Designing a minibinder against an anti-sigma factor antagonist

The target is an anti-sigma factor antagonist from Burkholderiales, or possibly one domain of it: MTTTATYKAIGRLDTLNASAVEKNLLALLVDDVQSITMDLSELDFISSAGLRVLLVVAKAAKAKGGKLLVQSLKPSVFEVIKISGFDRIITVQA

The starting binder is a 64-residue minibinder with two helices: SDEEDNEMIRELIRISPRNIRRLRRELRRKEREGEDKKEIERLRALIKLLAELIVIYERILASN

Folding the sequences together gives this model.
């Protein structure tokens, strides 16, 4: 049985909040939860530290047999995901 | 597995220099044409971000 948790990121995902966001996302991967869907509709900015968080969480979900999916990306964040190659690590739903 | 994860990170390291080279060519073209300063700043920011990502990826591989 596969269960998906959701997480909404707002504003910025950068060095200032990366550790807290990482801890919160990893805490969702308990019990039967194998996958996370991140709503990025209100995320305006993501830094390299933020991309590292996505990598760590994607690896953790994959280890449980699930995945990290991101959705509703604003154009500037979408460009960062594409140029970084992160669309090969995570599932992107426009 | 740890081996699959490391291979994925190696692929990202391999792709980043190609994208950096492409962005640098586009940046030079924009600078020669004397166009849109905002586009030049965007290209510079993307190049910087990719360079930072390479360092992050290398640190992850070093820690296994």
């Amino acid at each position: 049985m596969t269960t998906t948790a959701t997480y909404k990121a707002i504003g910025r995902l950068d060095t200032l909040n990366a550790s807290a966001v990482e801890k919160n996302l990893l805490a969702l991967l308990v019990d039967d939860v194998q996958s996370i869907t991140m709503d990025l509709s209100e995320l305006d900015f993501i830094s390299s530290a933020g991309l590292r968080v996505l990598l760590v969480v994607a690896k953790a979900a994959k280890a449980k047999g699930g995945k990290l999916l991101v959705q509703s990306l604003k154009p500037s964040v979408f460009e960062v995901i594409k140029i970084s190659g992160f669309d090969r690590i995570i599932t992107v739903q426009a | 597995s740890d081996e699959e994860d490391n291979e994925m990170i190696r692929e990202l390291i391999r792709i980043s220099p190609r994208n950096i080279r492409r962005l640098r060519r586009e940046l030079r073209r924009k600078e020669r044409e004397g166009e849109d300063k905002k586009e030049i700043e965007r290209l510079r920011a993307l190049i910087k971000l990719l360079a930072e990502l390479i360092v992050i990826y290398e640190r992850i591989l070093a820690s296994n």

The site is mostly helical. The target's Leu51, Leu55, Val80, Ile83, Phe86 and Ile89 offer a hydrophobic surface, interspersed with the small Ser48, Ser84 and Gly85 and accompanied by the charged Arg52, Lys59, Lys62, Glu79 and Arg88. All structures and binding outcomes here are computed predictions, with no experimental measurements behind them.

Each step makes one or more changes to the binder and is compared with the baseline, the best design so far.

The first change is Glu52→Asp, and the predicted hold on the target is neither tighter nor looser. Glu52, in the binder's second helix, donates or accepts a hydrogen bond with the target's Ser48. Aspartate keeps the charge but is one methylene shorter and only grazes that serine, which suggests the bond contributes little. The starting design remains the baseline.

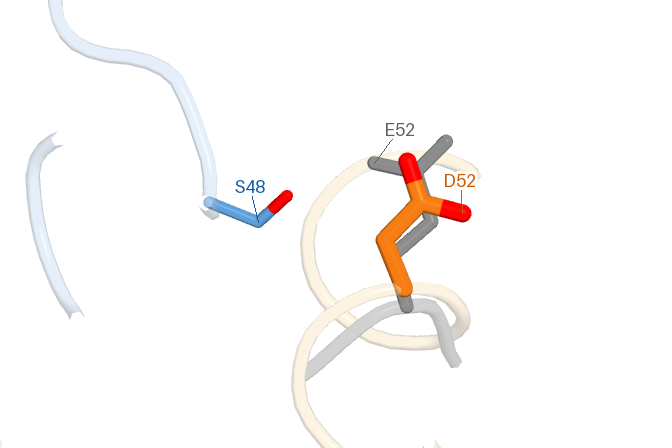
Glu52→Asp beside the target's Ser48, with the old side chain in gray, the new one in orange and target residues in blue. The close-ups each come from a single predicted structure, whose polar contacts are dashed; the text counts only contacts that most of the models share.

Following Leu23→Ile/Leu49→Arg, the target is expected to be bound far worse than by the baseline. Leu23, in the binder's first helix, rests against the target's Ile83, and Leu49, in the second, against its Leu51 and Val80. The changed binder cannot be placed reliably, so there are no new contacts to inspect. Burying a charge among hydrophobic side chains is a plausible cost, but the two changes cannot be separated, and both are dropped.

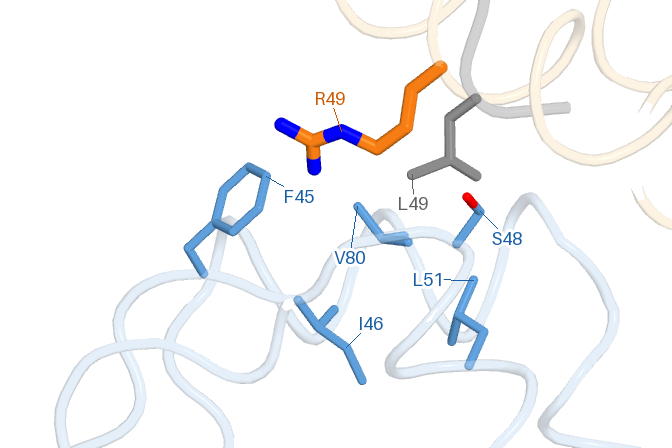
Leu49→Arg with the target's Phe45, Ile46, Ser48, Leu51 and Val80.

With Asn6→Arg, the binder is predicted to bind much as before. Neither residue at this first-helix position makes lasting contact with the target, so the added charge apparently finds no partner. Asn6 stays.

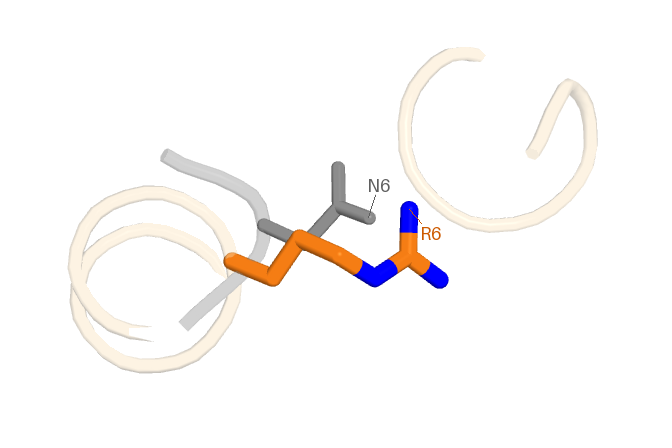
Asn6→Arg, with no target residue near enough to draw.

The Leu23→Ile/Leu49→Gly pair seems to hurt predicted binding severely. Again no reliable bound arrangement emerges, and the pair is discarded. Glycine removes the side chain that covers the target's Leu51 and Val80, and it also tends to destabilize helices. Notice, however, that both pairs tried so far share Leu23→Ile, so a disturbed fit against the target's Ile83 could also be responsible.

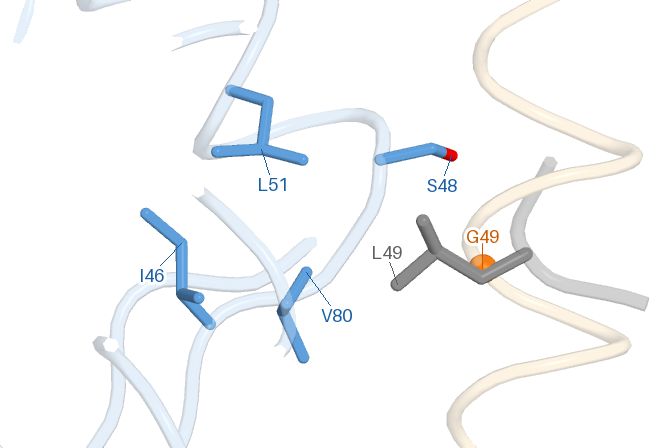
Leu49→Gly with the target's Ile46, Ser48, Leu51 and Val80.

The next change is Lys37→Glu, and the modelled hold is about the same. This reverses a charge in the binder's second helix, but neither side chain steadily engages the target, which probably explains the indifference. The baseline stands.

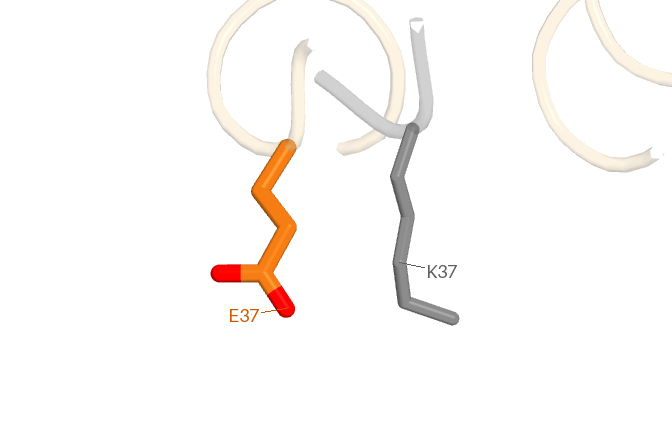
Lys37→Glu, with no target residue in drawing range.

Following Tyr57→His, the target is predicted to be bound far better than by the baseline. Tyr57, in the binder's second helix, lies against the target's Leu55 and Phe86, whereas histidine keeps only Phe86. The gains appear on the first helix, where the binder's Leu12 now reaches the target's Phe86 and the binder's Ile15 meets the target's Gly85. One reading is that the smaller ring lets the neighboring helix settle more closely onto the site. A residue can thus give up a contact of its own while the interface as a whole improves. The His57 design becomes the baseline.

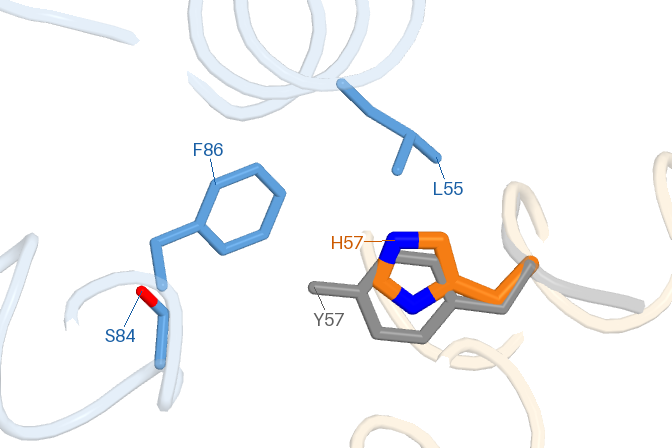
Tyr57→His with the target's Leu55, Ser84 and Phe86.

With Ile9→Val/Glu52→Asp, the binder is expected to bind about as avidly as before. Both side chains shorten: Val9, in the first helix, scarcely reaches the target's Leu55, where isoleucine packed, and Asp52 loses the hydrogen bond to the target's Ser48. Elsewhere the binder's Met8 gains the target's Lys59, while the binder's Leu49 loses the target's Leu51. These shifts may be minor or may cancel, and the pair is not kept.

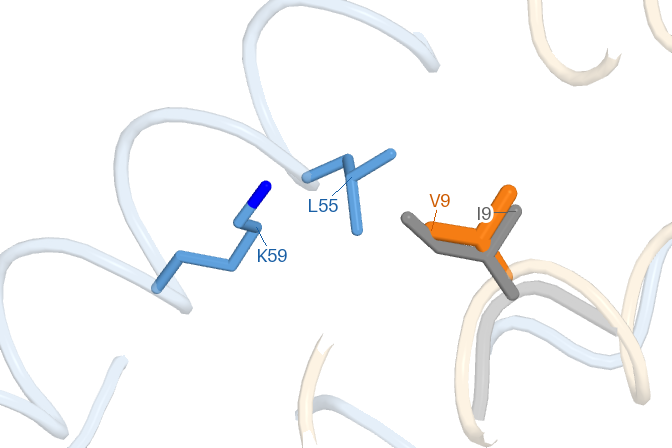
Ile9→Val with the target's Leu55 and Lys59.

The Ile9→Val/Asn19→Ser pair seems to help predicted binding. This time Val9 stays packed against the target's Leu55. Ser19, also in the first helix, does what asparagine did with less bulk, touching the target's Ile83 and hydrogen-bonding to its backbone. That isoleucine now meets the binder's Leu46 in place of Leu23, and the binder's Leu49 again loses the target's Leu51.

A shorter hydrogen-bonding side chain may allow a snugger fit around the target's Ile83. Since valine brought no gain in the previous pair, serine is a tempting explanation, but it is not tested alone. Both changes join His57 in the new baseline.

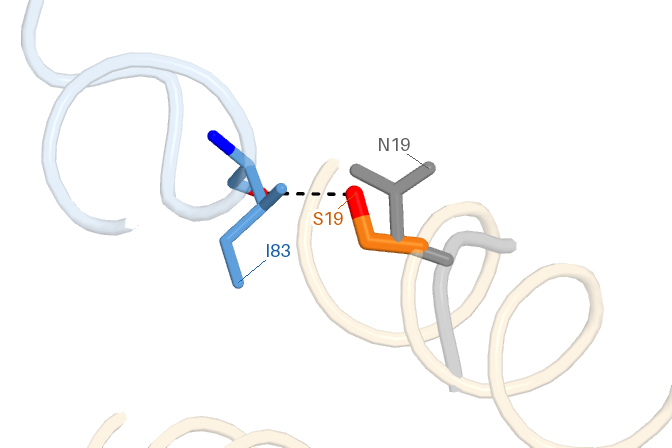
Asn19→Ser with the target's Ile83.

The next change is Glu58→Asp, and the computed hold is looser. Neither residue at this second-helix position keeps contact with the target, so the contacts do not explain the loss. Aspartate favors helices less than glutamate does and might unsettle the turn carrying the binder's His57. Glu58 is retained.

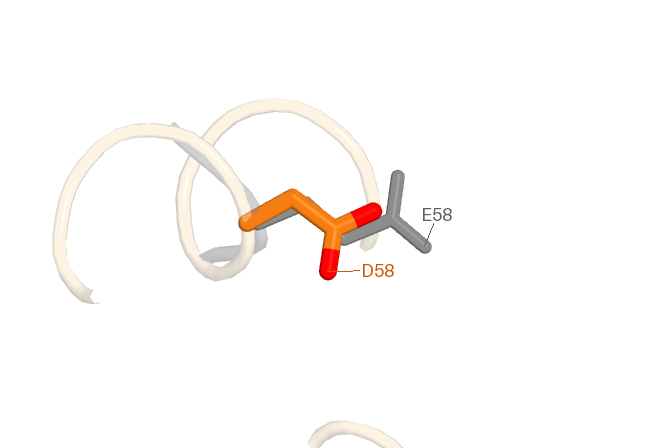
Glu58→Asp, with no target residue close enough to show.

Following Glu58→Asp/Asn64→Ser, the target is expected to be bound worse than by the baseline. Position 64 lies in the loop at the binder's end, and neither position engages the target steadily, before or after. Asp58 alone already gives a loss, which serine evidently does not repair. Both are set aside.

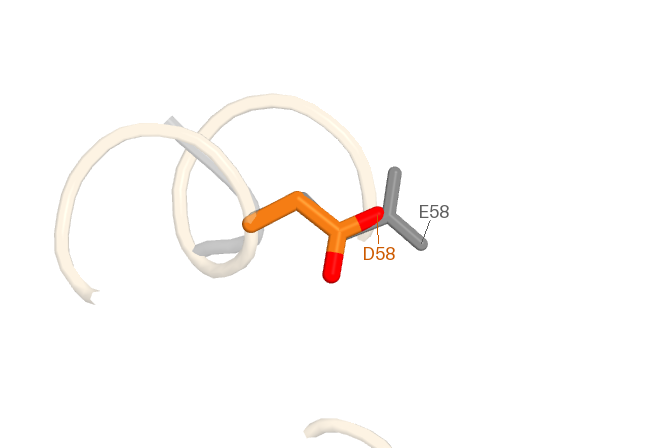
Glu58→Asp, shown without target residues because none is near enough.

With Glu11→Gly/Ile15→Val, the binder is predicted to bind less avidly. On its first helix, Glu11 forms a salt bridge with the target's Arg88, which glycine merely brushes. Val15 keeps the contacts that isoleucine made with the target's Gly85 and Arg88. The lost charge pair and a more flexible helix are likely costs, although the smaller valine may contribute too. The baseline is unchanged.

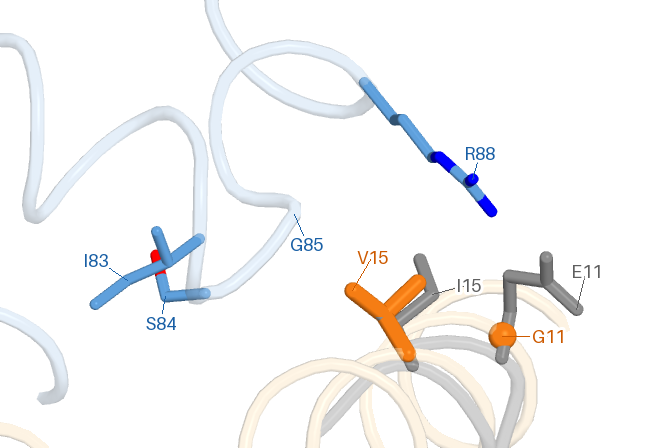
Glu11→Gly/Ile15→Val with the target's Ile83, Ser84, Gly85 and Arg88.

The Ala51→Gln change seems to do nothing to predicted binding. This second-helix position has no persistent target contact in either form. The binder's nearby Leu53 trades the target's Ser48 for Ser84, apparently an even exchange, and Ala51 stays.

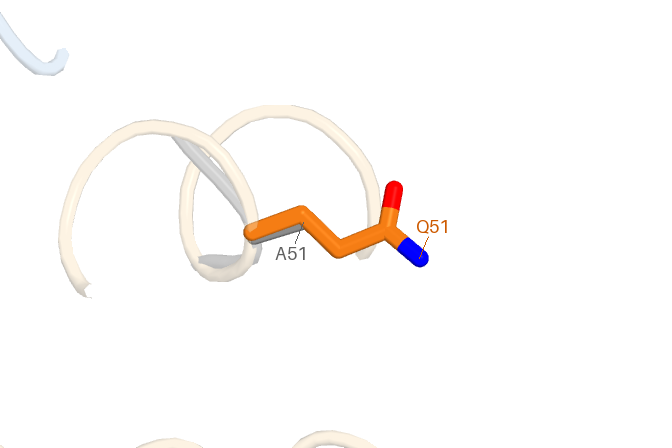
Ala51→Gln, with no target residue near enough to appear.

The change Glu52→Asp is now made on the current baseline, and the predicted hold is essentially unaltered. The hydrogen bond to the target's Ser48 again fades to a glancing touch. Seeing this in different backgrounds strengthens the inference that the bond is dispensable, though with nothing gained, Glu52 remains.

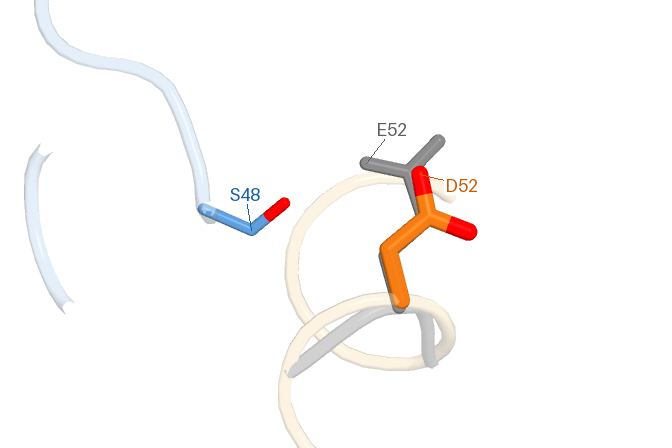
Glu52→Asp with the target's Ser48.

Following Ser63→Ala, the target is expected to be bound about as well as by the baseline. Alanine generally suits helices, but here, at the end of the binder's second helix, neither residue has a steady partner on the target. The change is not adopted.

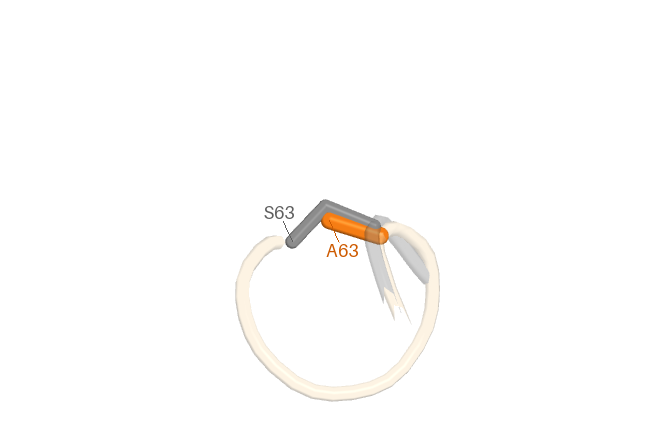
Ser63→Ala, with no target residue within drawing distance.

With Leu50→Ile, the modelled binder binds far less avidly. Both isomers, on its second helix, sit against the target's Ile83 and Ser84, so their own contacts do not account for so large a loss. Nearby, the target's Ile83 loses the binder's Leu46 and regains Leu23, reversing the shift seen with Ile9→Val/Asn19→Ser. Isoleucine branches closer to the backbone than leucine does, and that shape may disturb a close fit. Even a conservative change can be costly within an interface, and Leu50 is kept.

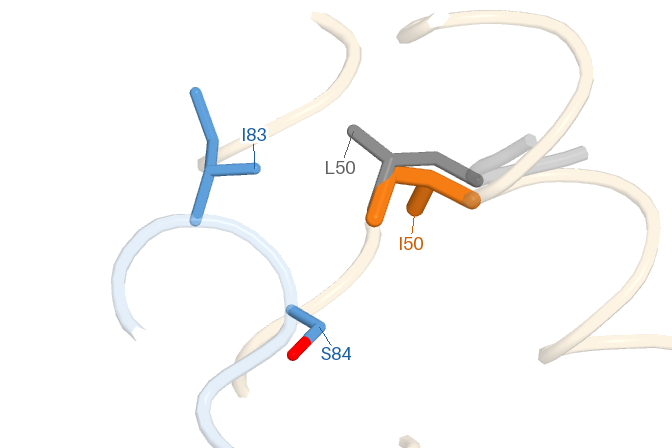
Leu50→Ile with the target's Ile83 and Ser84.

The Asn6→Arg/Glu26→Gln pair appears to leave predicted binding where it is. Both changes make the binder's first helix more positive, but neither position holds a target contact before or after, so the charge presumably matters little there. Neither is carried forward.

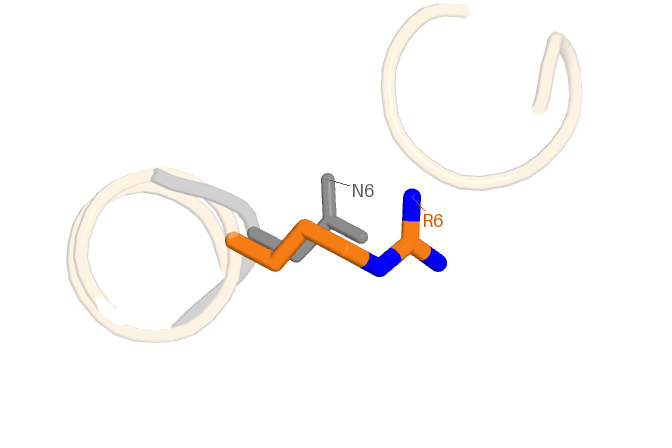
Asn6→Arg, with no target residue close enough to include.

The change Arg22→Ala gives a computed hold that is neither tighter nor looser. Arg22, in the binder's first helix, only skims the target's Ile83, and alanine makes no lasting contact. So marginal a touch seems to be worth little, and the baseline stands.

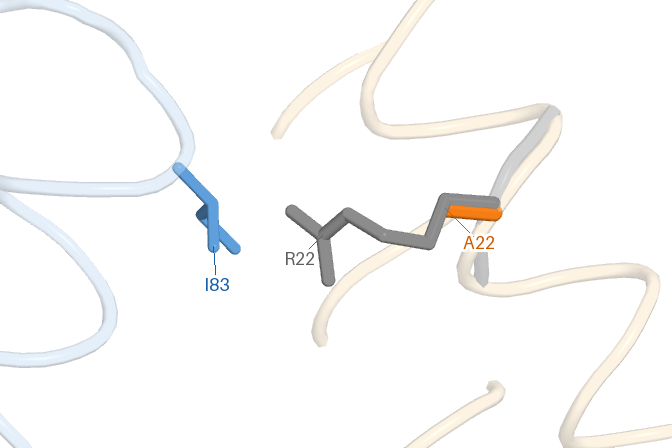
Arg22→Ala with the target's Ile83.

The best design overall carries Ile9→Val/Asn19→Ser/Tyr57→His and is predicted, with a confidently modelled interface, to bind far better than the starting binder: SDEEDNEMVRELIRISPRSIRRLRRELRRKEREGEDKKEIERLRALIKLLAELIVIHERILASN

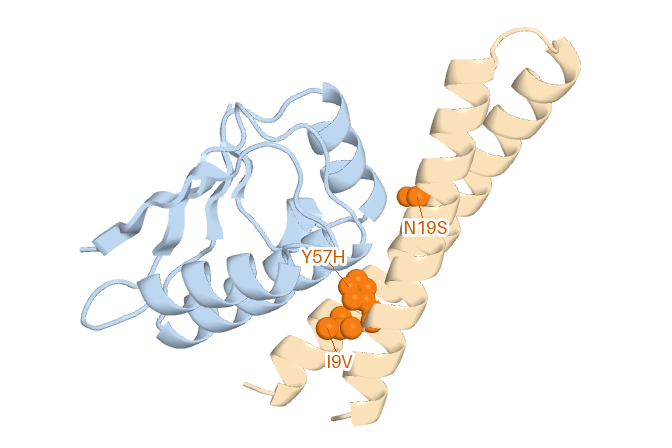
The final complex, with the target in pale blue, the binder in pale orange and the side chains that differ from the start as orange spheres.

For this target, the predictions favor a hydrophobic face spread over two helices. On the binder's first helix, Met8, Val9, Leu12 and Ile15 cover the target's Leu55, Gly85, Phe86 and Ile89. On the second, Leu46 and Leu50 meet the target's Ile83, while Leu49, Leu53 and Ile56 gather around its Ser48 and reach its Val80, Leu51 and Arg52, respectively. The clearest preferences in the binder are histidine over tyrosine at 57, beside the target's Phe86, and leucine over isoleucine at 50. A small hydrogen-bonding serine at 19 is favored together with valine at 9. Complementary charges complete the modelled interface: the binder's Glu4 and Asp5 pair with the target's Lys62, Glu11 with the target's Arg88, and Arg42 with the target's Glu79.

The predictions argue against giving the binder isoleucine at 50 or aspartate at 58, even though 58 makes no steady contact. They also disfavor arginine or glycine at 49 combined with isoleucine at 23, and glycine at 11 combined with valine at 15. Binder positions 6, 22, 26, 37, 51, 52 and 63 tolerate the changes tried, so the priority is well-fitted side chains on the face that meets the target's Ile83 and Phe86.